Substitutions in a minibinder directed at the UPF0301 protein Bcenmc03_0835

The target was Bcenmc03_0835, a UPF0301 protein from Burkholderia orbicola. Its site comprised several strands and the adjoining loops.

Target sequence: MSKPSDRINLTNQFLIAMPNMADPTFSGTVVYLCDHSERGALGLVINRPTDIDLESLFNRIDLKLDIEPLLHIPVYFGGPVQTERGFVLHEPVEGASYNSSMSVDGGLEMTTSKDVLEAVATGTGPKRFLLTLGHAGWGAGQLEEEIARNGWLTVAADPRIVFDTPAEERFEAALGLLGVSSSMLSGEAGHA

Starting binder, 63 residues: RRYARFVERLREAEGDEDAYEEALEEALEQLRRDGVSDSLVNFVAKLAKEDREVVYDILERLR

This is the structural model for those sequences.
Amino acid sequence: MSKPSDRINLTNQFLIAMPNMADPTFSGTVVYLCDHSERGALGLVINRPTDIDLESLFNRIDLKLDIEPLLHIPVYFGGPVQTERGFVLHEPVEGASYNSSMSVDGGLEMTTSKDVLEAVATGTGPKRFLLTLGHAGWGAGQLEEEIARNGWLTVAADPRIVFDTPAEERFEAALGLLGVSSSMLSGEAGHA
Amino acid sequence: RRYARFVERLREAEGDEDAYEEALEEALEQLRRDGVSDSLVNFVAKLAKEDREVVYDILERLR
Repeated sequence: MSKPSDRINLTNQFLIAMPNMADPTFSGTVVYLCDHSERGALGLVINRPTDIDLESLFNRIDLKLDIEPLLHIPVYFGGPVQTERGFVLHEPVEGASYNSSMSVDGGLEMTTSKDVLEAVATGTGPKRFLLTLGHAGWGAGQLEEEIARNGWLTVAADPRIVFDTPAEERFEAALGLLGVSSSMLSGEAGHA
Repeated sequence: RRYARFVERLREAEGDEDAYEEALEEALEQLRRDGVSDSLVNFVAKLAKEDREVVYDILERLR
């Protein structure tokens, strides 16, 4: 029988980049993990807004967005893979089914088909969502090795941090789920 | 590359939807046997109807 303790599954967790994260793509990031198995992982960076807003993106894909509170919501950099493609992290909508959608164990959905954006434009889509361009991917064993090298802290995700917390506060909020602050990490690392 | 033969077969079957669907079902079944989550397997199946290049990128990453 397989040994559960030998298999880490971090689906629906945050990865919080440690100060020693050498890769500048991920330094200072919080990643929401949509899927994790022995074969790899898929996630979305949730705290790097771009200078593209929702109105501009919708215009590029020939959708008209007239819902005033949504016009200036930023589009995020979700990671370096497929940066021309939108990935929408959202709460499930009762009774809705989107074409290229993935249910994440623990409660959220990730949809990469245009239909979720069409639904947002007509007011019938998810009420709470985060749209990225691109995503982050890991091959077999890669995420586990990065964690073993102390590149990431991990914690069960809280949707309030994804949807209700300003982007610039998400890093500190995610650390707060572990009972620490960024100053505790910086003070420990920098005072030799 | 664990899934490279499946990607090759899928690419060769493009243009013949019955052959593609058979090759896809075989790839999805192998993913399930290898412990890939049902959520990701179902996502790949849905993507194959919309953007097959993303399917191939995912399969090649999951080595």

The starting binder met the site mainly through helices 3 and 4. On helix 3, F43 lay against target S100, S101, M102, M110 and T112, while helix 4 ran past target Q82 and R85 toward H135 and W138. Each variant was made from and compared with the baseline, the best design at that point. Nothing was assayed; all structures and effects on binding were computed predictions.

1. The first variant changed R to Y at position 2, S to M at 39, E to S at 50 and R to Y at 61. With these substitutions, the binder was predicted to hold the target less tightly. In the baseline, S39, E50 and R61 had hydrogen-bonded to the target's S103 backbone, N99 and H135, respectively, while R2 lay near the like charge of target R39. The variant could not be placed reliably on the target, so the cause remained unclear, and it was set aside.

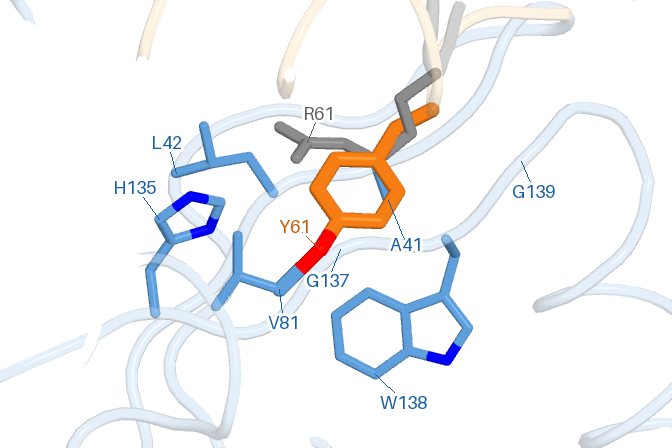
R to Y at position 61, with the old side chain in gray, the new one in orange and target residues, including V81, H135 and W138, in blue. These views use one predicted model apiece and draw its polar contacts as dashes; only those that persist from model to model count as bonds in the text.

2. Binding after changing L to Y at position 40, V to L at 54, R to H at 61 and R to V at 63 was predicted to be weaker. L40 had rested against target D35 and M102, and V54 against target Q82 and R85, whereas R63 only grazed the surface. Larger side chains at 40 and 54 may have crowded the interface, but no dependable structure emerged to show this. The baseline was retained.

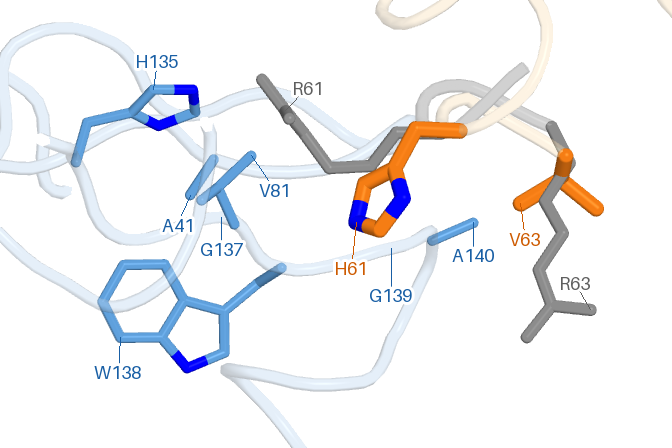
R to H at position 61 and R to V at 63, with target residues including V81, H135, W138 and A140.

3. When R was changed to Y at position 61 alone, the complex was expected to form far more readily. Like the arginine, the tyrosine hydrogen-bonded to target H135 and lay against G137 and W138. It also reached target V81, and its backbone bonded to that of target G139, although binder L62 lost contact with target R39. A flat aromatic ring probably suited this largely uncharged patch better than a flexible, charged chain. The loss in variant 1 therefore appeared to stem from one or more of its other substitutions. Y61 entered the baseline.

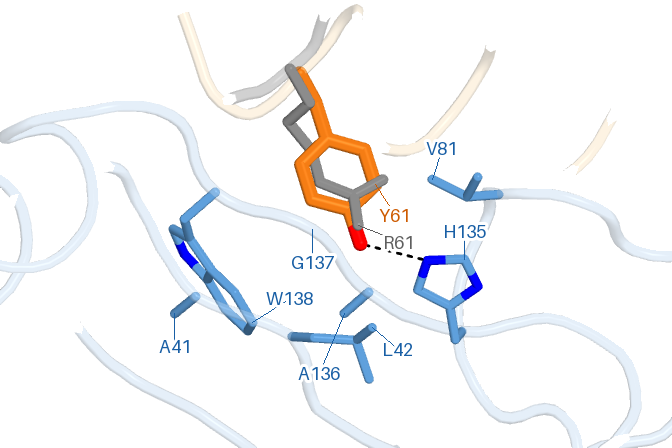
R to Y at position 61, beside target A41, L42, V81 and H135 through W138.

4. Given Y to E at position 61, binding was expected to be greatly diminished. Glutamate still touched target V81 and hydrogen-bonded to H135, but gave up the packing against G137 and W138 and the backbone bond to G139. New contacts from binder L62 and R63 to target R39 did not compensate. Since R, Y and E could all bond to H135, the advantage of tyrosine more likely lay in the fit of its ring and backbone. Y61 stayed.

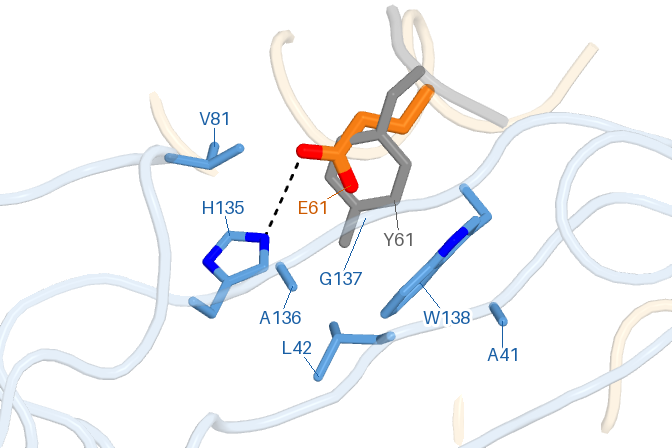
Y to E at position 61, with target residues including V81, H135, G137 and W138.

5. A variant with V to Y at position 36 and K to N at 46 was compared with the baseline, and its predicted binding was far worse. V36 had leaned on target R39, while K46 touched target N99 and hydrogen-bonded to the S101 backbone. Tyrosine may have been too bulky for the binder's loop, or asparagine too short to replace lysine. The modelled complex was too uncertain to decide, and neither substitution was kept.

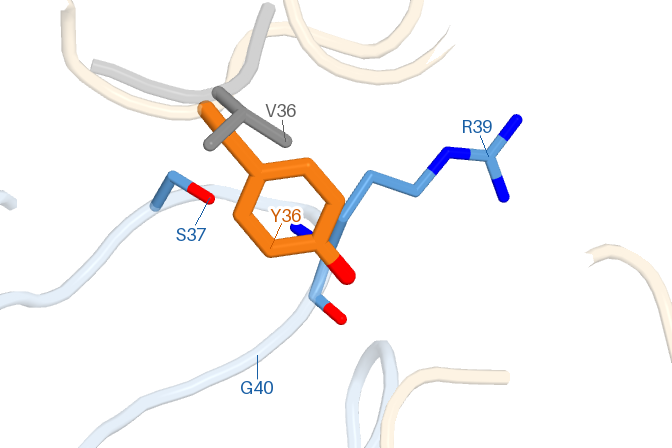
V to Y at position 36, near target S37, R39 and G40.

6. The substitution of G to T at position 35 sharply reduced predicted affinity. This glycine had only brushed target S37, and the variant had no trustworthy placement, so contacts did not explain the loss. Glycine can adopt backbone angles that are unfavorable for the branched threonine, and the loop leading into helix 3 may have needed that freedom. G35 was retained.

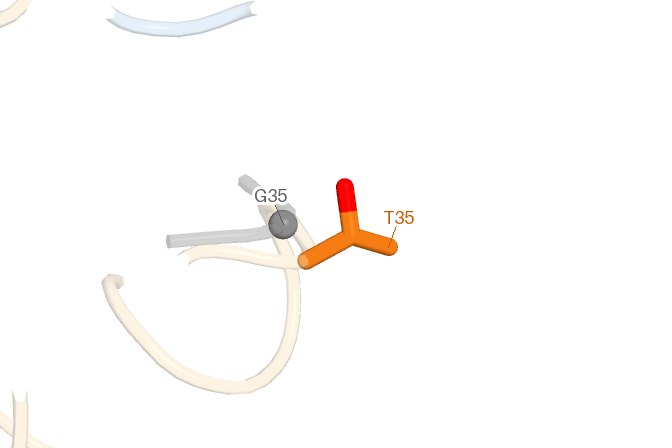
G to T at position 35, with no target residue near enough to be drawn.

7. With L to E at position 40, K to A at 46, E to D at 53 and Y to R at 61, the binder was predicted to hold the target much less tightly. The substitutions removed the Y61 ring and the lysine that bonded to the target's S101 backbone. They also put a negative charge where leucine had touched target D35, itself an acid. Any of these could have contributed, but the variant's position on the target was unresolved. The baseline stood.

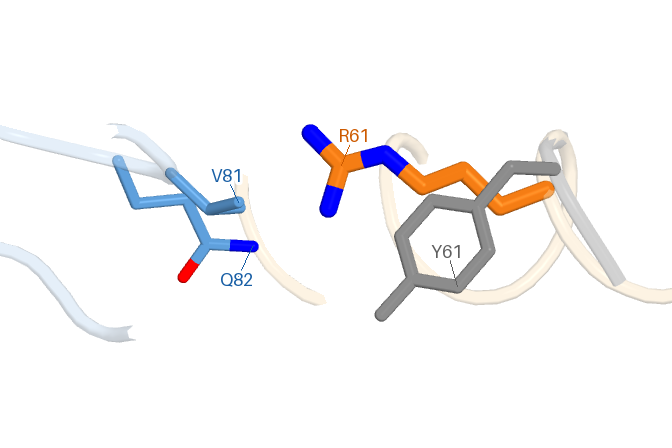
Y to R at position 61, with the old binder overlaid on the new pose and target V81 and Q82 drawn.

8. Computed binding after changing D to Y at position 34 and F to I at 43 was far weaker. D34 had touched target R39, and F43 had covered the patch around target M102 and M110. Methionines pack well against aromatic rings, and the smaller isoleucine plausibly could not span this surface. With no reliable complex and neither substitution tried alone, that remained an inference. Both were discarded.

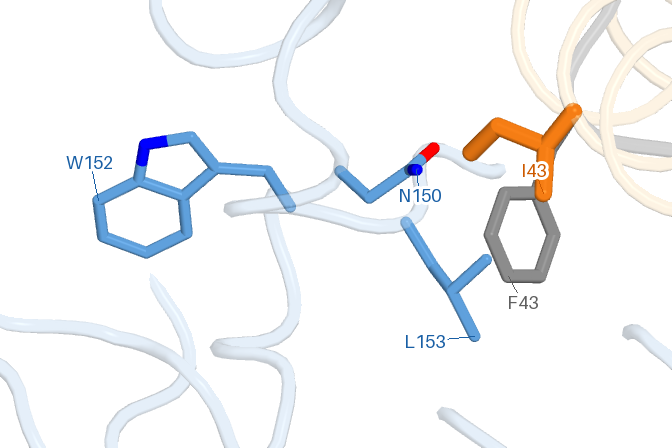
F to I at position 43, with the old binder overlaid on the new pose and target N150, W152 and L153 drawn.

9. When L was changed to M at position 40 and D to E at 51, the complex was expected to form more readily. In the baseline, L40 packed only against target D35, whereas M40 also reached L42 and M102. E51 preserved the packing and salt bridge that aspartate had made with target R85, while binder L47 drew back from target S100. The reach of the flexible methionine into a hydrophobic patch offered a plausible explanation, though its effect was not separated from that of E51. Both joined the baseline.

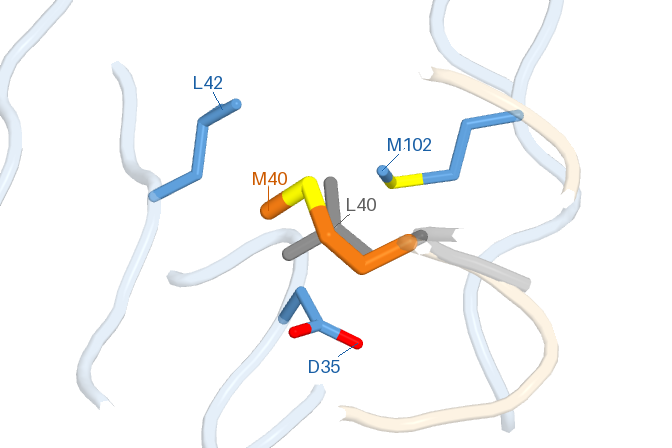
L to M at position 40, beside target D35, L42 and M102.

10. Given D to E at position 18, S to N at 39, V to I at 44 and E to D at 53, binding was expected to be slightly improved. S39 had made only glancing contacts in this baseline, but N39 hydrogen-bonded to target D105 and the S103 backbone. D53 kept a backbone hydrogen bond to target Q82 and added a salt bridge with R85. Positions 18 and 44 had no consistent contact before or after. The new polar interactions may have supplied the small gain, and all four substitutions were carried forward together.

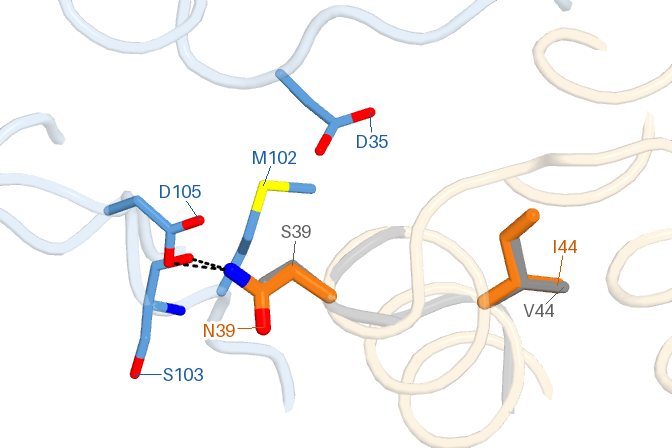
S to N at position 39 and V to I at 44, with target D35, M102, S103 and D105.

11. The variant with L to S at position 47 was judged about equivalent to the baseline in predicted binding. Leucine had skimmed target S100 and T112, and serine formed a hydrogen bond to S100. Meanwhile, binder E51 exchanged its own bond to S100 for a salt bridge with target R85, and V54 lost its packing against target Q82. These and other small shifts seemed to cancel, and L47 was kept.

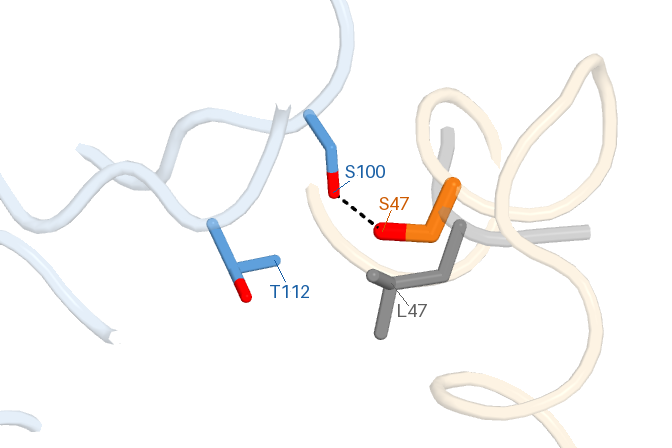
L to S at position 47, near target S100 and T112.

12. The substitutions Y to R at position 61 and L to A at 62 greatly reduced predicted affinity. Of the tyrosine's contacts, R61 retained only target V81, and A62 lost the packing that leucine had made against target G40. Binder N39 also lost its bond to target D105. The end of helix 4 appeared to have loosened, and the baseline was unchanged.

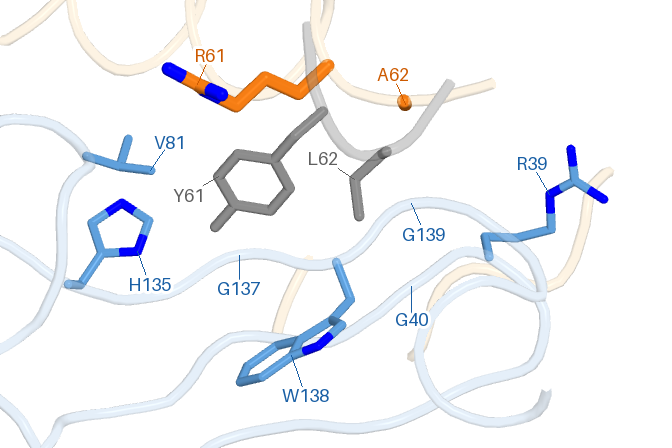
Y to R at position 61 and L to A at 62, with target residues including G40, V81, H135 and W138.

13. With Y to R at position 61 alone, the binder was predicted to hold the target less tightly. Arginine maintained the contacts with target H135, G137 and W138 but not those with V81 and G139, reversing the gains seen in variant 3. The penalty was milder than in variant 12, suggesting that L62 helped to seat the helix against the target. Y61 was again retained.

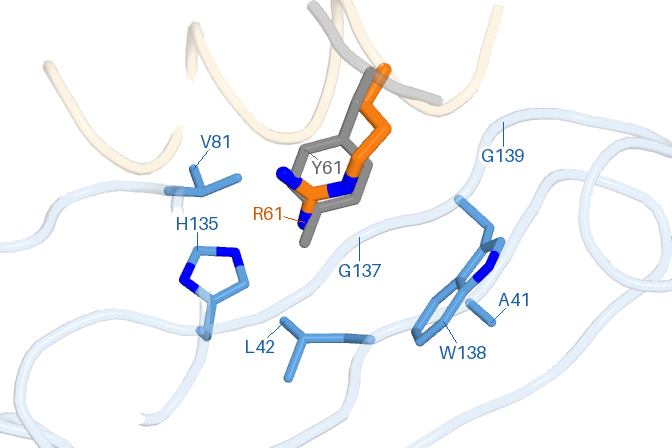
Y to R at position 61, with target residues including V81, H135, W138 and G139.

14. Binding after changing M to D at position 40 was predicted to be far weaker. Methionine had lain against target D35, L42 and M102, and no credible arrangement was found for the variant. A short, charged aspartate would probably forfeit the hydrophobic packing and repel D35, a reading consistent with the glutamate in variant 7. M40 stayed.

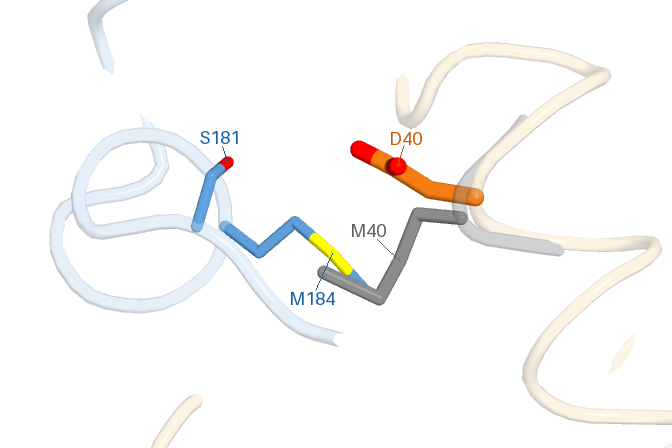
M to D at position 40, with the old binder overlaid on the new pose and target S181 and M184 drawn.

The best design was variant 10, which had a confidently modelled interface and was predicted to bind far better than the starting binder. Its substituted residues were E18, N39, M40, I44, E51, D53 and Y61.

Final sequence: RRYARFVERLREAEGDEEAYEEALEEALEQLRRDGVSDNMVNFIAKLAKEERDVVYDILEYLR

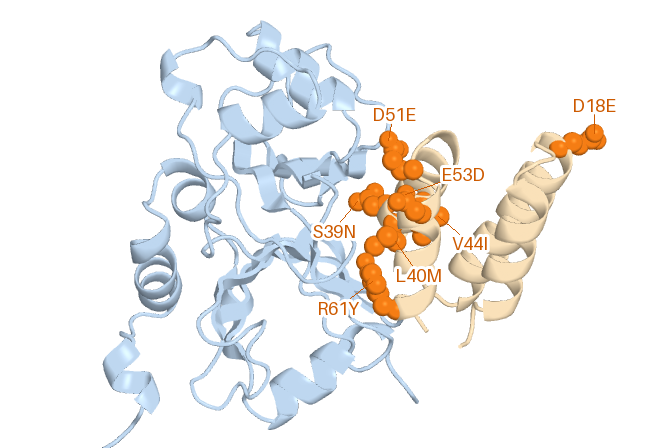
The whole final complex, with the target in pale blue, the binder in pale orange and side chains that differ from the start as orange spheres.

For this target, the predictions most clearly favored tyrosine at binder position 61, lying against target V81, G137 and W138 and bonding to H135, apparently supported by leucine at 62. They also favored designs with a flexible hydrophobic side chain at 40, reaching target L42 and M102, and an aromatic ring at 43, although the latter was never tested alone. Around these contacts, the preferred design used N39 to bond to target S103 and D105, K46 to reach the target's S101 backbone, and acids at 51, 53 and 57 to meet target Q82 and R85. Position 47 accepted either leucine or serine. The predictions argued against arginine or glutamate at 61, an acid at 40, and threonine in place of the loop glycine at 35.